The target is an acylphosphatase from Bacillaceae.

Target sequence: MDRYGLIVEGRVQGVGFRTFVEQIGHRHNMTGTVRNLTNGNVQVEVQGEKKAFAMFMSDLKQGNHFSHITAIQTEELDVKKDERRFRIVY

Starting minibinder sequence: RKQKLKGVLFKTKDLFILFDEYNNLVYAIREGDYFYIYFPSGEVVKVPADTPFEEIKKIIEELLQ

The two are predicted to dock like this:
Amino acid sequence: MDRYGLIVEGRVQGVGFRTFVEQIGHRHNMTGTVRNLTNGNVQVEVQGEKKAFAMFMSDLKQGNHFSHITAIQTEELDVKKDERRFRIVY
Amino acid sequence: RKQKLKGVLFKTKDLFILFDEYNNLVYAIREGDYFYIYFPSGEVVKVPADTPFEEIKKIIEELLQ
Repeated sequence: MDRYGLIVEGRVQGVGFRTFVEQIGHRHNMTGTVRNLTNGNVQVEVQGEKKAFAMFMSDLKQGNHFSHITAIQTEELDVKKDERRFRIVY
Repeated sequence: RKQKLKGVLFKTKDLFILFDEYNNLVYAIREGDYFYIYFPSGEVVKVPADTPFEEIKKIIEELLQ
């Protein structure tokens, strides 16, 4: 069980990207959050098993039809106990 | 055509996530004294945990061919 923080840069707001990230979080049985940042980037926190995270990152890299990722900044985070959902936050 | 690594998507001391030119995933997970390297074929290769990342990357590139 690990938690990772991502800052996703590119054409990632106003294109359904947060819904896409929520969907792939659920697909891989991960918990966490996704939110738009005021600078145009998207912040993701994603928690689960390393294999699931690898699959999540593969899907994230492909993106959805409308988004275009130019960079992803990453960091390790402390695990949050009792997180049971992957959800969009505002 | 057989592929090489196109890039590194994620890298920590315990987890590497890489992709080939067809966007197939190769990833390595450190568990105890070893890294376990997972290939798109389903094959798993084990190397010592102290193997440097650049050597792991080279091993992956050789096995993808």

Every structure here is a computer prediction, and every outcome is calculated from the modelled interface rather than measured.

The first variant changes binder Asn23 to Asp and Phe39 to Leu. Asn23, on strand 3, hydrogen-bonds to target Lys61, while Phe39, on strand 4, has no consistent target contact. The pair is predicted to be helpful and becomes the baseline. Asp23 forms a salt bridge with Lys61, although binder Tyr27 loses contact with target Met55. Pairing a negative charge with the lysine plausibly explains the gain, but its effect cannot be separated from that of Leu39.

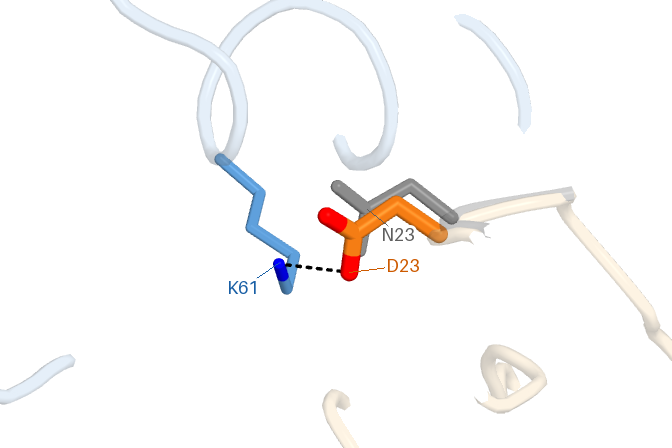
Asn23 to Asp beside target Lys61, with the old side chain in gray, the new one in orange and target residues in blue. Each close-up shows one of several predicted models, with close polar atoms joined by dashes; only those that persist from model to model count as bonds in the text.

Next, binder Leu15 goes to Arg and Leu25 to Phe. Leu15, on strand 2, rests against target Lys50 and Phe53, and Leu25, on strand 3, covers the target's helical residues Ala54, Met55 and Ser58. By the model, this variant is far less likely to bind. It has no reliable placement on the target, so there are no new contacts to interpret. Arginine may be repelled by Lys50, and phenylalanine may fit poorly where leucine sat.

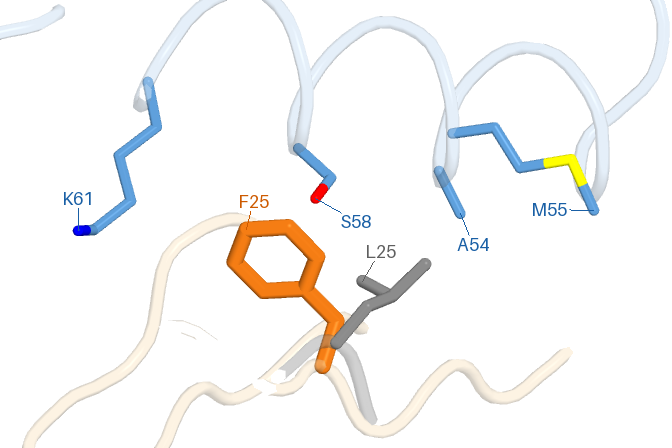
Leu25 to Phe, overlaid on the baseline pose, with target Ala54, Met55, Ser58 and Lys61.

Binder Thr12 to His is tried with Asp14 to Trp. Thr12, on strand 1, touches target Glu76, and Asp14, in a loop, only grazes target Lys50. The substitutions are predicted to destabilize the complex greatly. His12 adds a hydrogen bond to Glu76 and Trp14 lies against Lys50, but binder Leu25 loses target Ala54 and binder Tyr38 loses target Lys51. The larger side chains may gain their contacts at the expense of the sheet's fit elsewhere.

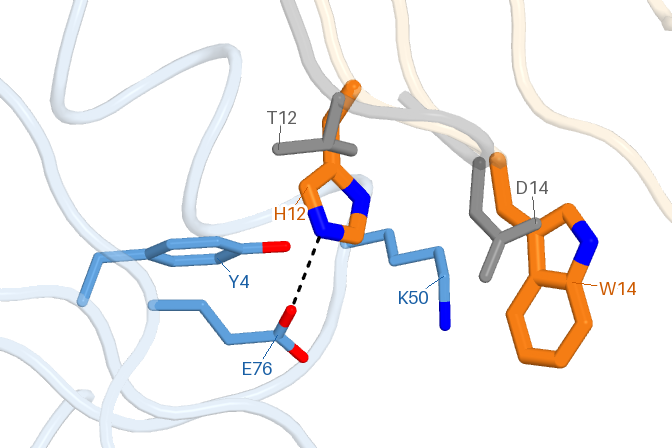
Thr12 to His and Asp14 to Trp, with target Tyr4, Lys50 and Glu76.

Another variant takes binder Leu15 to Ile and Tyr38 to Gln. Leu15 contacts target Lys50 and Phe53, and Tyr38, on strand 4, leans on target Lys51. The combination is predicted to be harmful. Ile15 keeps Lys50 but misses Phe53, Gln38 makes no lasting contact, and binder Leu25 loses target Ala54. Isoleucine branches closer to the backbone than leucine, which may keep it from the aromatic ring, though removing Tyr38 could also contribute.

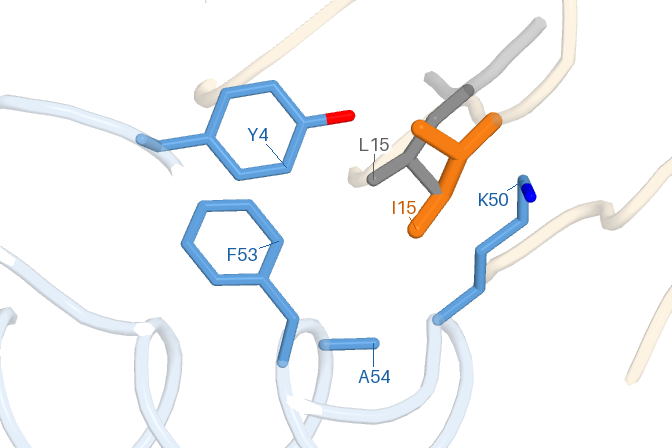
Leu15 to Ile, with target Tyr4, Lys50, Phe53 and Ala54.

Binder Phe10 to Trp comes with Ile29 to Val. Phe10, on strand 1, sits among target Tyr4, Phe53 and Thr74, while Ile29, on strand 3, touches target Lys50 and Lys51. The predicted effect is strongly deleterious. Trp10 retains the old partners and extends to target Glu75 and Glu76, whereas Val29 loses Lys51. The larger ring may sit awkwardly, or the shorter valine may leave a gap.

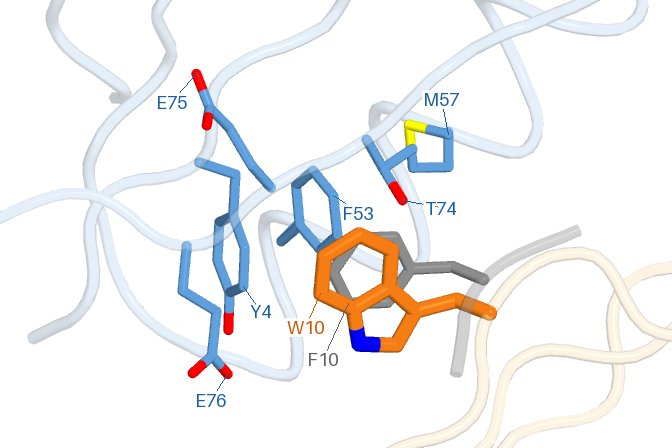
Phe10 to Trp, with target Tyr4, Phe53, Met57, Thr74, Glu75 and Glu76.

The next variant combines binder Phe10 to Tyr, Ile37 to Val, Thr51 to Leu and Leu63 to Asn. Only Phe10 consistently touches the target, at Tyr4, Phe53 and Thr74. The others lie on strand 4, in a loop and on the binder's helix, respectively. This set is predicted to stabilize the complex, and all four substitutions enter the baseline. Tyr10 keeps the same partners, while binder Thr12 loses target Glu76 and binder Tyr38 loses target Lys51. Tyrosine preserves the ring and adds a hydroxyl that may suit the partly polar surroundings, but the contacts do not explain the gain or single out its source.

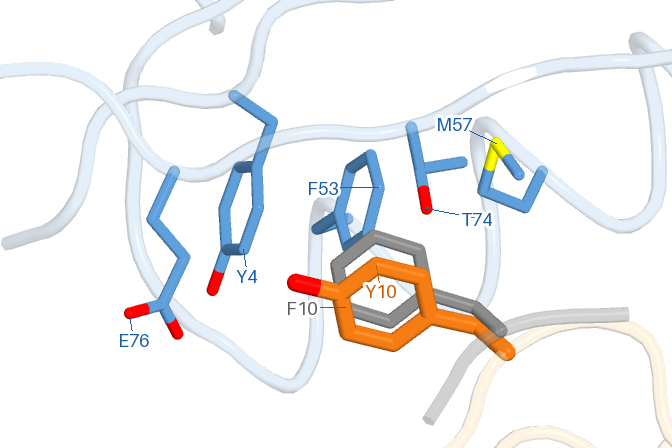
Phe10 to Tyr, with target Tyr4, Phe53, Met57, Thr74 and Glu76.

Binder Leu9 to Ile, Leu15 to Glu, Asp23 to His and Leu25 to Lys are then made together. Leu9, on strand 1, contacts target Met57 and Lys61, and Leu15 contacts target Lys50 and Phe53. Asp23 holds the salt bridge, and Leu25 covers target Ala54, Met55 and Ser58. Binding becomes much less likely, by the model. No dependable pose emerges, perhaps because charges replace nonpolar contact residues just as the acidic partner of Lys61 is removed.

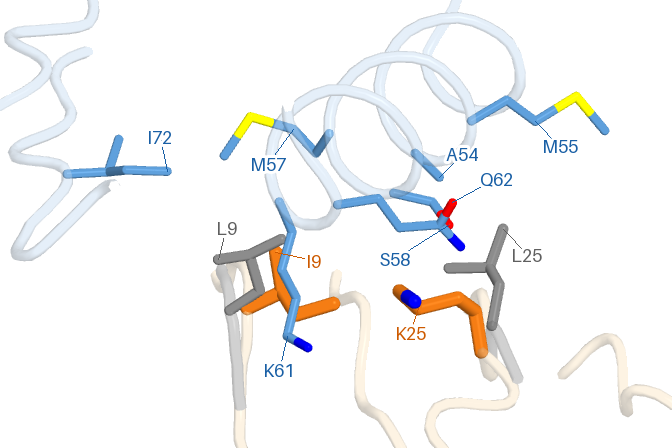
Leu9 to Ile and Leu25 to Lys, overlaid on the baseline pose, with target residues including Ala54, Met55, Met57, Ser58 and Lys61.

Binder Leu9 to Ala is paired with Leu25 to Ile. Leu9 lies against target Met57 and Lys61, and Leu25 against target Ala54, Met55 and Ser58. The pair is predicted to be very harmful. Ala9 only brushes target Met57 and Thr74, while Ile25 keeps the leucine's partners. Binder Leu15 gains target Tyr4, and binder Tyr27 regains Met55. Lost hydrophobic bulk at position 9 is the likeliest cause, although a cost from isoleucine's shape remains possible.

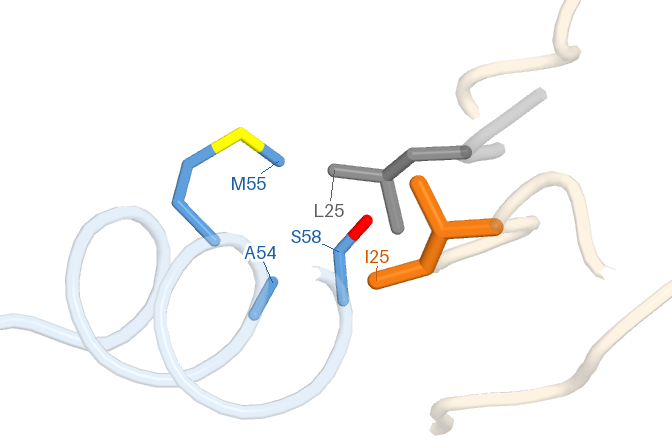
Leu25 to Ile, with target Ala54, Met55 and Ser58.

In the following variant, binder Tyr10 returns to Phe and Leu25 goes to Phe. Tyr10 touches target Tyr4, Phe53 and Thr74, and Leu25 touches target Ala54, Met55 and Ser58. A large destabilization of the complex is predicted. Phe10 keeps the same neighbours, but Phe25 leaves Ala54 and Met55 to lie on Ser58 and target Lys61. Binder Asp23 loses its salt bridge, while binder Thr12 regains target Glu76. The ring at position 25 seems not to fit the leucine's place and may disturb the charge pair.

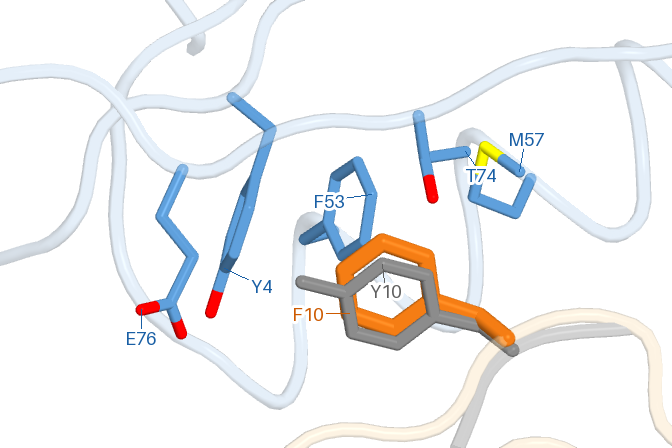
Tyr10 to Phe, with target Tyr4, Phe53, Met57, Thr74 and Glu76.

Binder Phe19 to Tyr is tried with Tyr36 to Asn. In the baseline, Phe19, on strand 2, contacts target Ser58 and Lys61, and Tyr36, on strand 4, has no regular target partner. The variant is more likely to bind, by the model, and both substitutions are carried forward. Tyr19 touches Lys61 but no longer Ser58, and Asn36 gains no contact. A hydroxyl may suit a position beside a charged lysine, but the contacts offer no clear explanation and either substitution could be responsible.

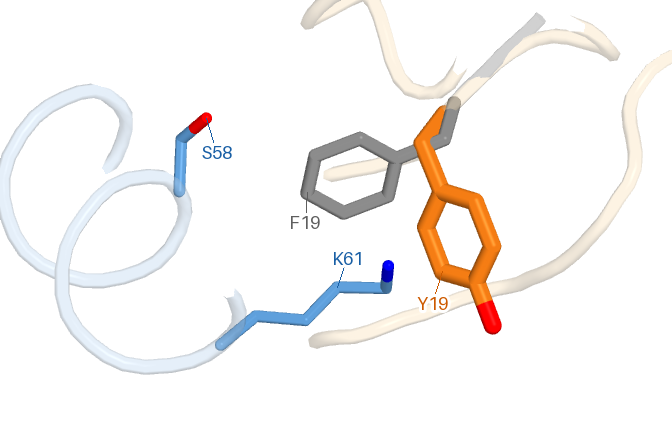
Phe19 to Tyr, with target Ser58 and Lys61.

Next come binder Leu9 to Ile, Tyr10 to Phe, Ile17 to Gln and Tyr27 to Phe. Leu9 meets target Met57 and Lys61, and Tyr10 meets target Tyr4, Phe53 and Thr74. Ile17, on strand 2, sits over target Phe53, Ala54 and Met57, and Tyr27, on strand 3, over target Lys51 and Ala54. Together they are predicted to be highly deleterious. The model cannot settle on a bound arrangement. A polar glutamine facing a hydrophobic patch is a reasonable suspect, though the other substitutions may share the blame.

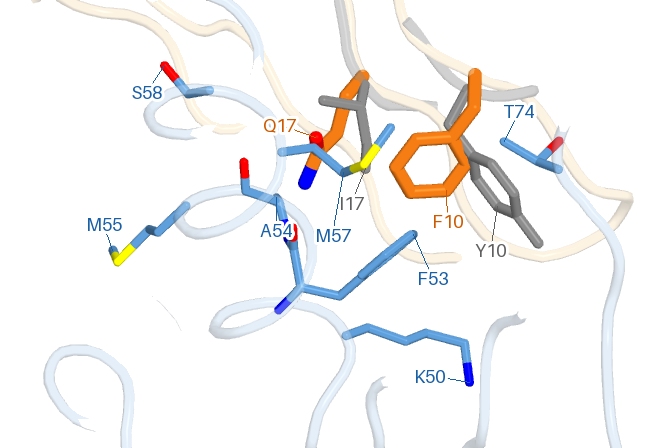
Tyr10 to Phe and Ile17 to Gln, overlaid on the baseline pose, with target residues including Phe53, Ala54, Met57 and Thr74.

Binder Tyr10 to Gln is combined with Ile17 to Leu. Both old residues touch target Phe53, with Tyr10 also reaching target Tyr4 and Thr74, and Ile17 target Ala54 and Met57. The model makes this variant much less likely to bind. Gln10 hydrogen-bonds to Thr74 but loses Tyr4 and Phe53. Leu17 keeps the isoleucine's partners, and binder Tyr27 picks up target Met55. The hydrogen bond probably cannot replace the aromatic packing, although Leu17 is not tested alone.

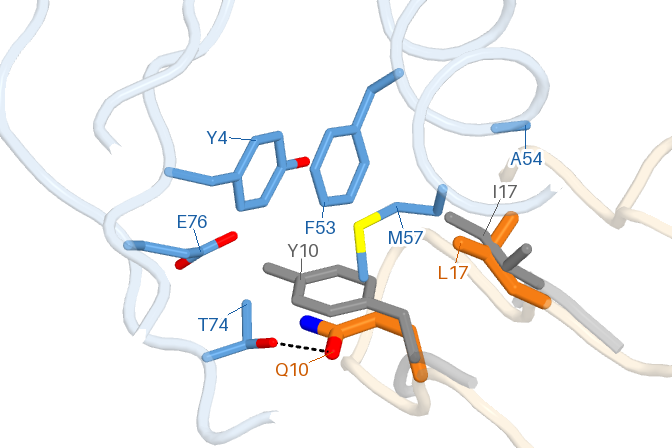
Tyr10 to Gln and Ile17 to Leu, with target Tyr4, Phe53, Ala54, Met57, Thr74 and Glu76.

Another variant changes binder Glu21 to Asn, in a loop, and Val47 to Ile, on strand 5. Neither old residue has a consistent target contact. The substitutions are predicted to be neutral, and the baseline is kept. Neither new side chain engages the target, which probably explains the lack of effect, even though binder Leu15 gains target Tyr4.

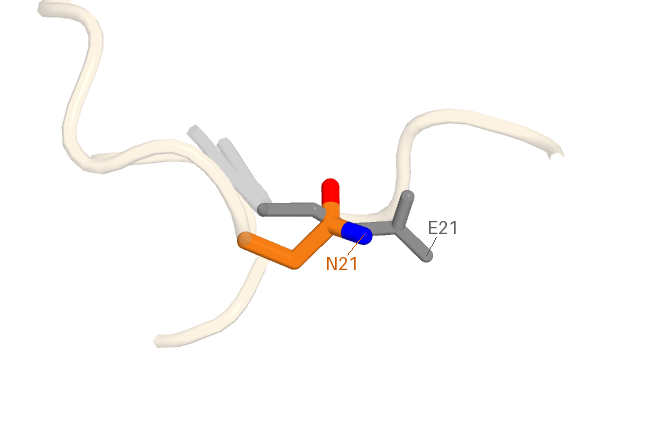
Glu21 to Asn, with no target residue near enough to draw.

Binder Tyr10 to Met, Ile17 to Arg, Tyr19 to Glu and Leu25 to Trp follow as a set. Tyr10 and Ile17 flank target Phe53, Tyr19 rests on target Lys61, and Leu25 covers target Ala54, Met55 and Ser58. The set is predicted to destabilize the complex severely. No trustworthy pose is found. Arginine would bring a charge onto a hydrophobic surface and tryptophan could crowd the target helix, but the individual effects are unknown.

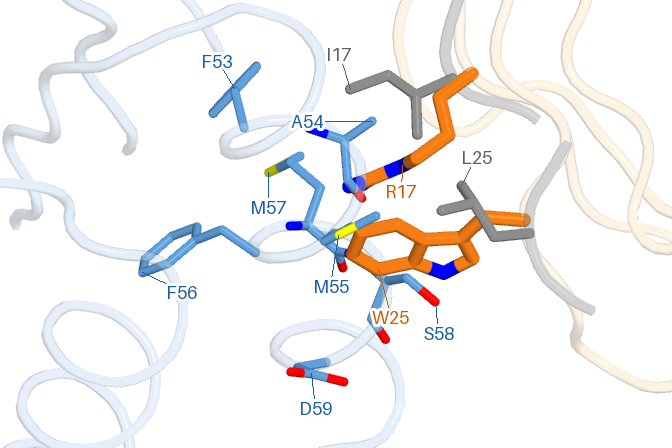
Leu25 to Trp and Ile17 to Arg, overlaid on the baseline pose, with target residues Phe53 through Asp59.

Binder Tyr19 to Phe is then made with Ala28 to Gly. Tyr19 touches target Lys61, while Ala28, on strand 3, has no lasting target contact. This is predicted to be very harmful. Phe19 contacts target Ser58 as well as Lys61, and binder Leu15 gains target Tyr4, so the contacts do not account for the decline. Flexible glycine may weaken a strand that carries several interface residues, and the missing hydroxyl may also matter.

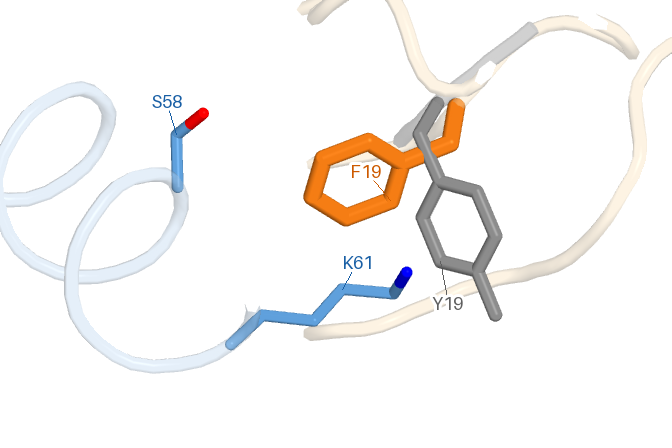
Tyr19 to Phe, with target Ser58 and Lys61.

Binder Tyr19 to Phe appears again, now with Leu25 to Pro. Tyr19 lies along target Lys61, and Leu25 spans target Ala54, Met55 and Ser58. The prediction is a strongly deleterious effect. Phe19 keeps Lys61, Pro25 retains Met55 and Ser58 but loses Ala54, and binder Tyr27 gains Met55. Proline lacks the backbone amide hydrogen used in strand pairing, so it may distort the sheet, on top of any cost at position 19.

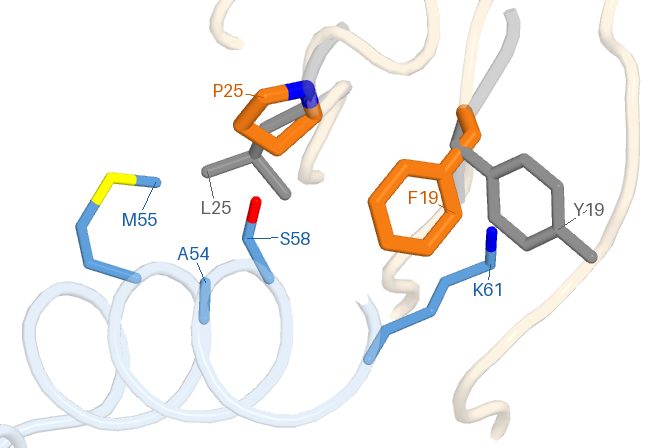
Leu25 to Pro and Tyr19 to Phe, with target Ala54, Met55, Ser58 and Lys61.

The pairing of binder Tyr10 to Phe and Leu25 to Phe is repeated on the current baseline. Tyr10 still contacts target Tyr4, Phe53 and Thr74, and Leu25 target Ala54, Met55 and Ser58. By the model, the variant is again far less likely to bind. Phe10 adds target Met57, while Phe25 shifts to target Ser58, Lys61 and Gln62. Binder Leu15 loses target Lys50, and binder Asp23 once more loses its salt bridge. The recurrence supports the idea that a ring at position 25 interferes with that bridge.

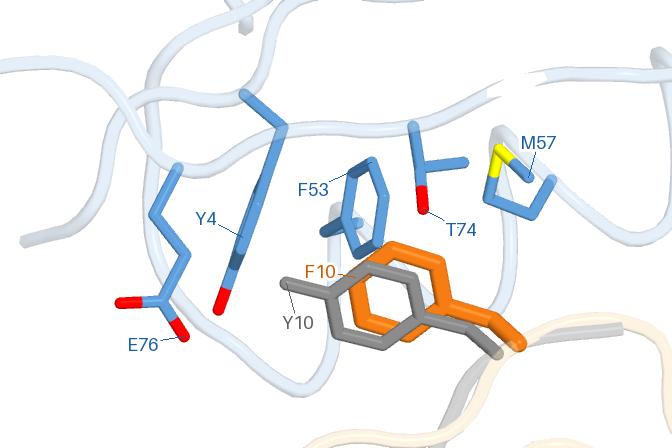
Tyr10 to Phe, shown among target Tyr4, Phe53, Met57, Thr74 and Glu76.

Binder Gln3 to Thr, in a loop, is tried with Glu43 to Lys, on strand 5. Neither old residue regularly touches the target. The pair is predicted to be harmless but brings no gain and is not kept. The new residues also stay out of the interface, which is probably why even a charge reversal makes little difference.

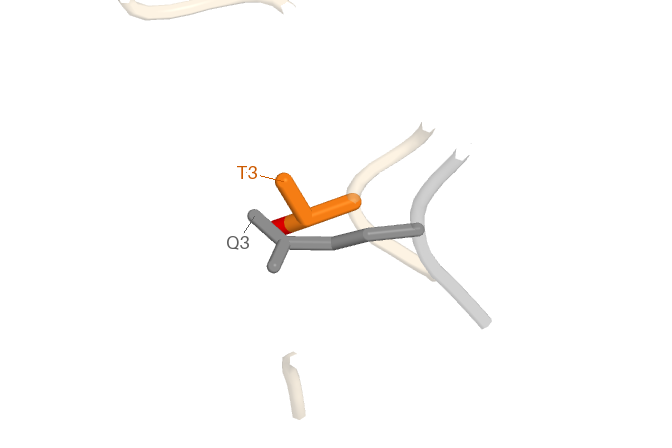
Gln3 to Thr, with no target residue close enough to show.

The best design carries Phe10 to Tyr, Phe19 to Tyr, Asn23 to Asp, Tyr36 to Asn, Ile37 to Val, Phe39 to Leu, Thr51 to Leu and Leu63 to Asn. By the model, it is far more likely to bind than the starting design, and its interface is predicted with confidence.

Final sequence: RKQKLKGVLYKTKDLFILYDEYDNLVYAIREGDYFNVYLPSGEVVKVPADLPFEEIKKIIEENLQ

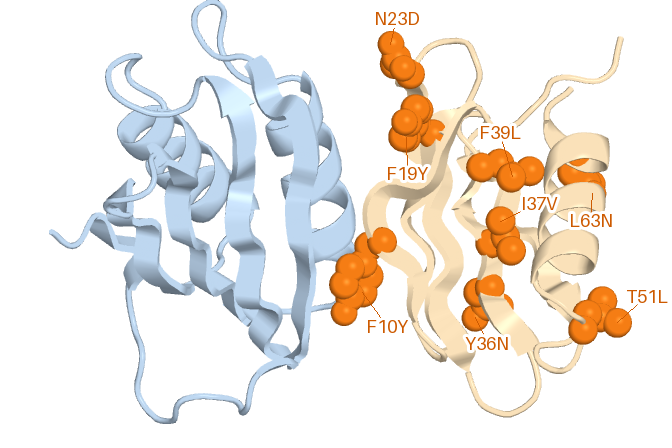
The whole final complex, with the target in pale blue, the binder in pale orange and side chains that differ from the start as orange spheres.

Against this target, the predictions favor a binder sheet that lays well-fitted nonpolar side chains along the target helix from Lys50 to Lys61. Binder Leu9, Leu15, Ile17 and Leu25 cover target Phe53, Ala54, Met55 and Met57, while binder Tyr27 and Ile29 cover the end near target Lys50 and Lys51. Binder position 10 does best with a single aromatic ring among target Tyr4, Phe53 and Thr74. At target Lys61, the favored arrangement has binder Tyr19 alongside and binder Asp23 forming a salt bridge. Tyr10, Tyr19 and Asp23 each arrive with substitutions outside the interface, so their individual benefits remain inferences.

With the same caution about combined substitutions, the predictions argue against charged or polar residues at binder positions 15, 17 and 25, an aromatic ring at 25, tryptophan or a nonaromatic residue at 10, smaller side chains at 9 and 29, and glycine or proline in strand 3. They favor preserving the hydrophobic fit and the salt bridge over adding contacts at the edge of the site.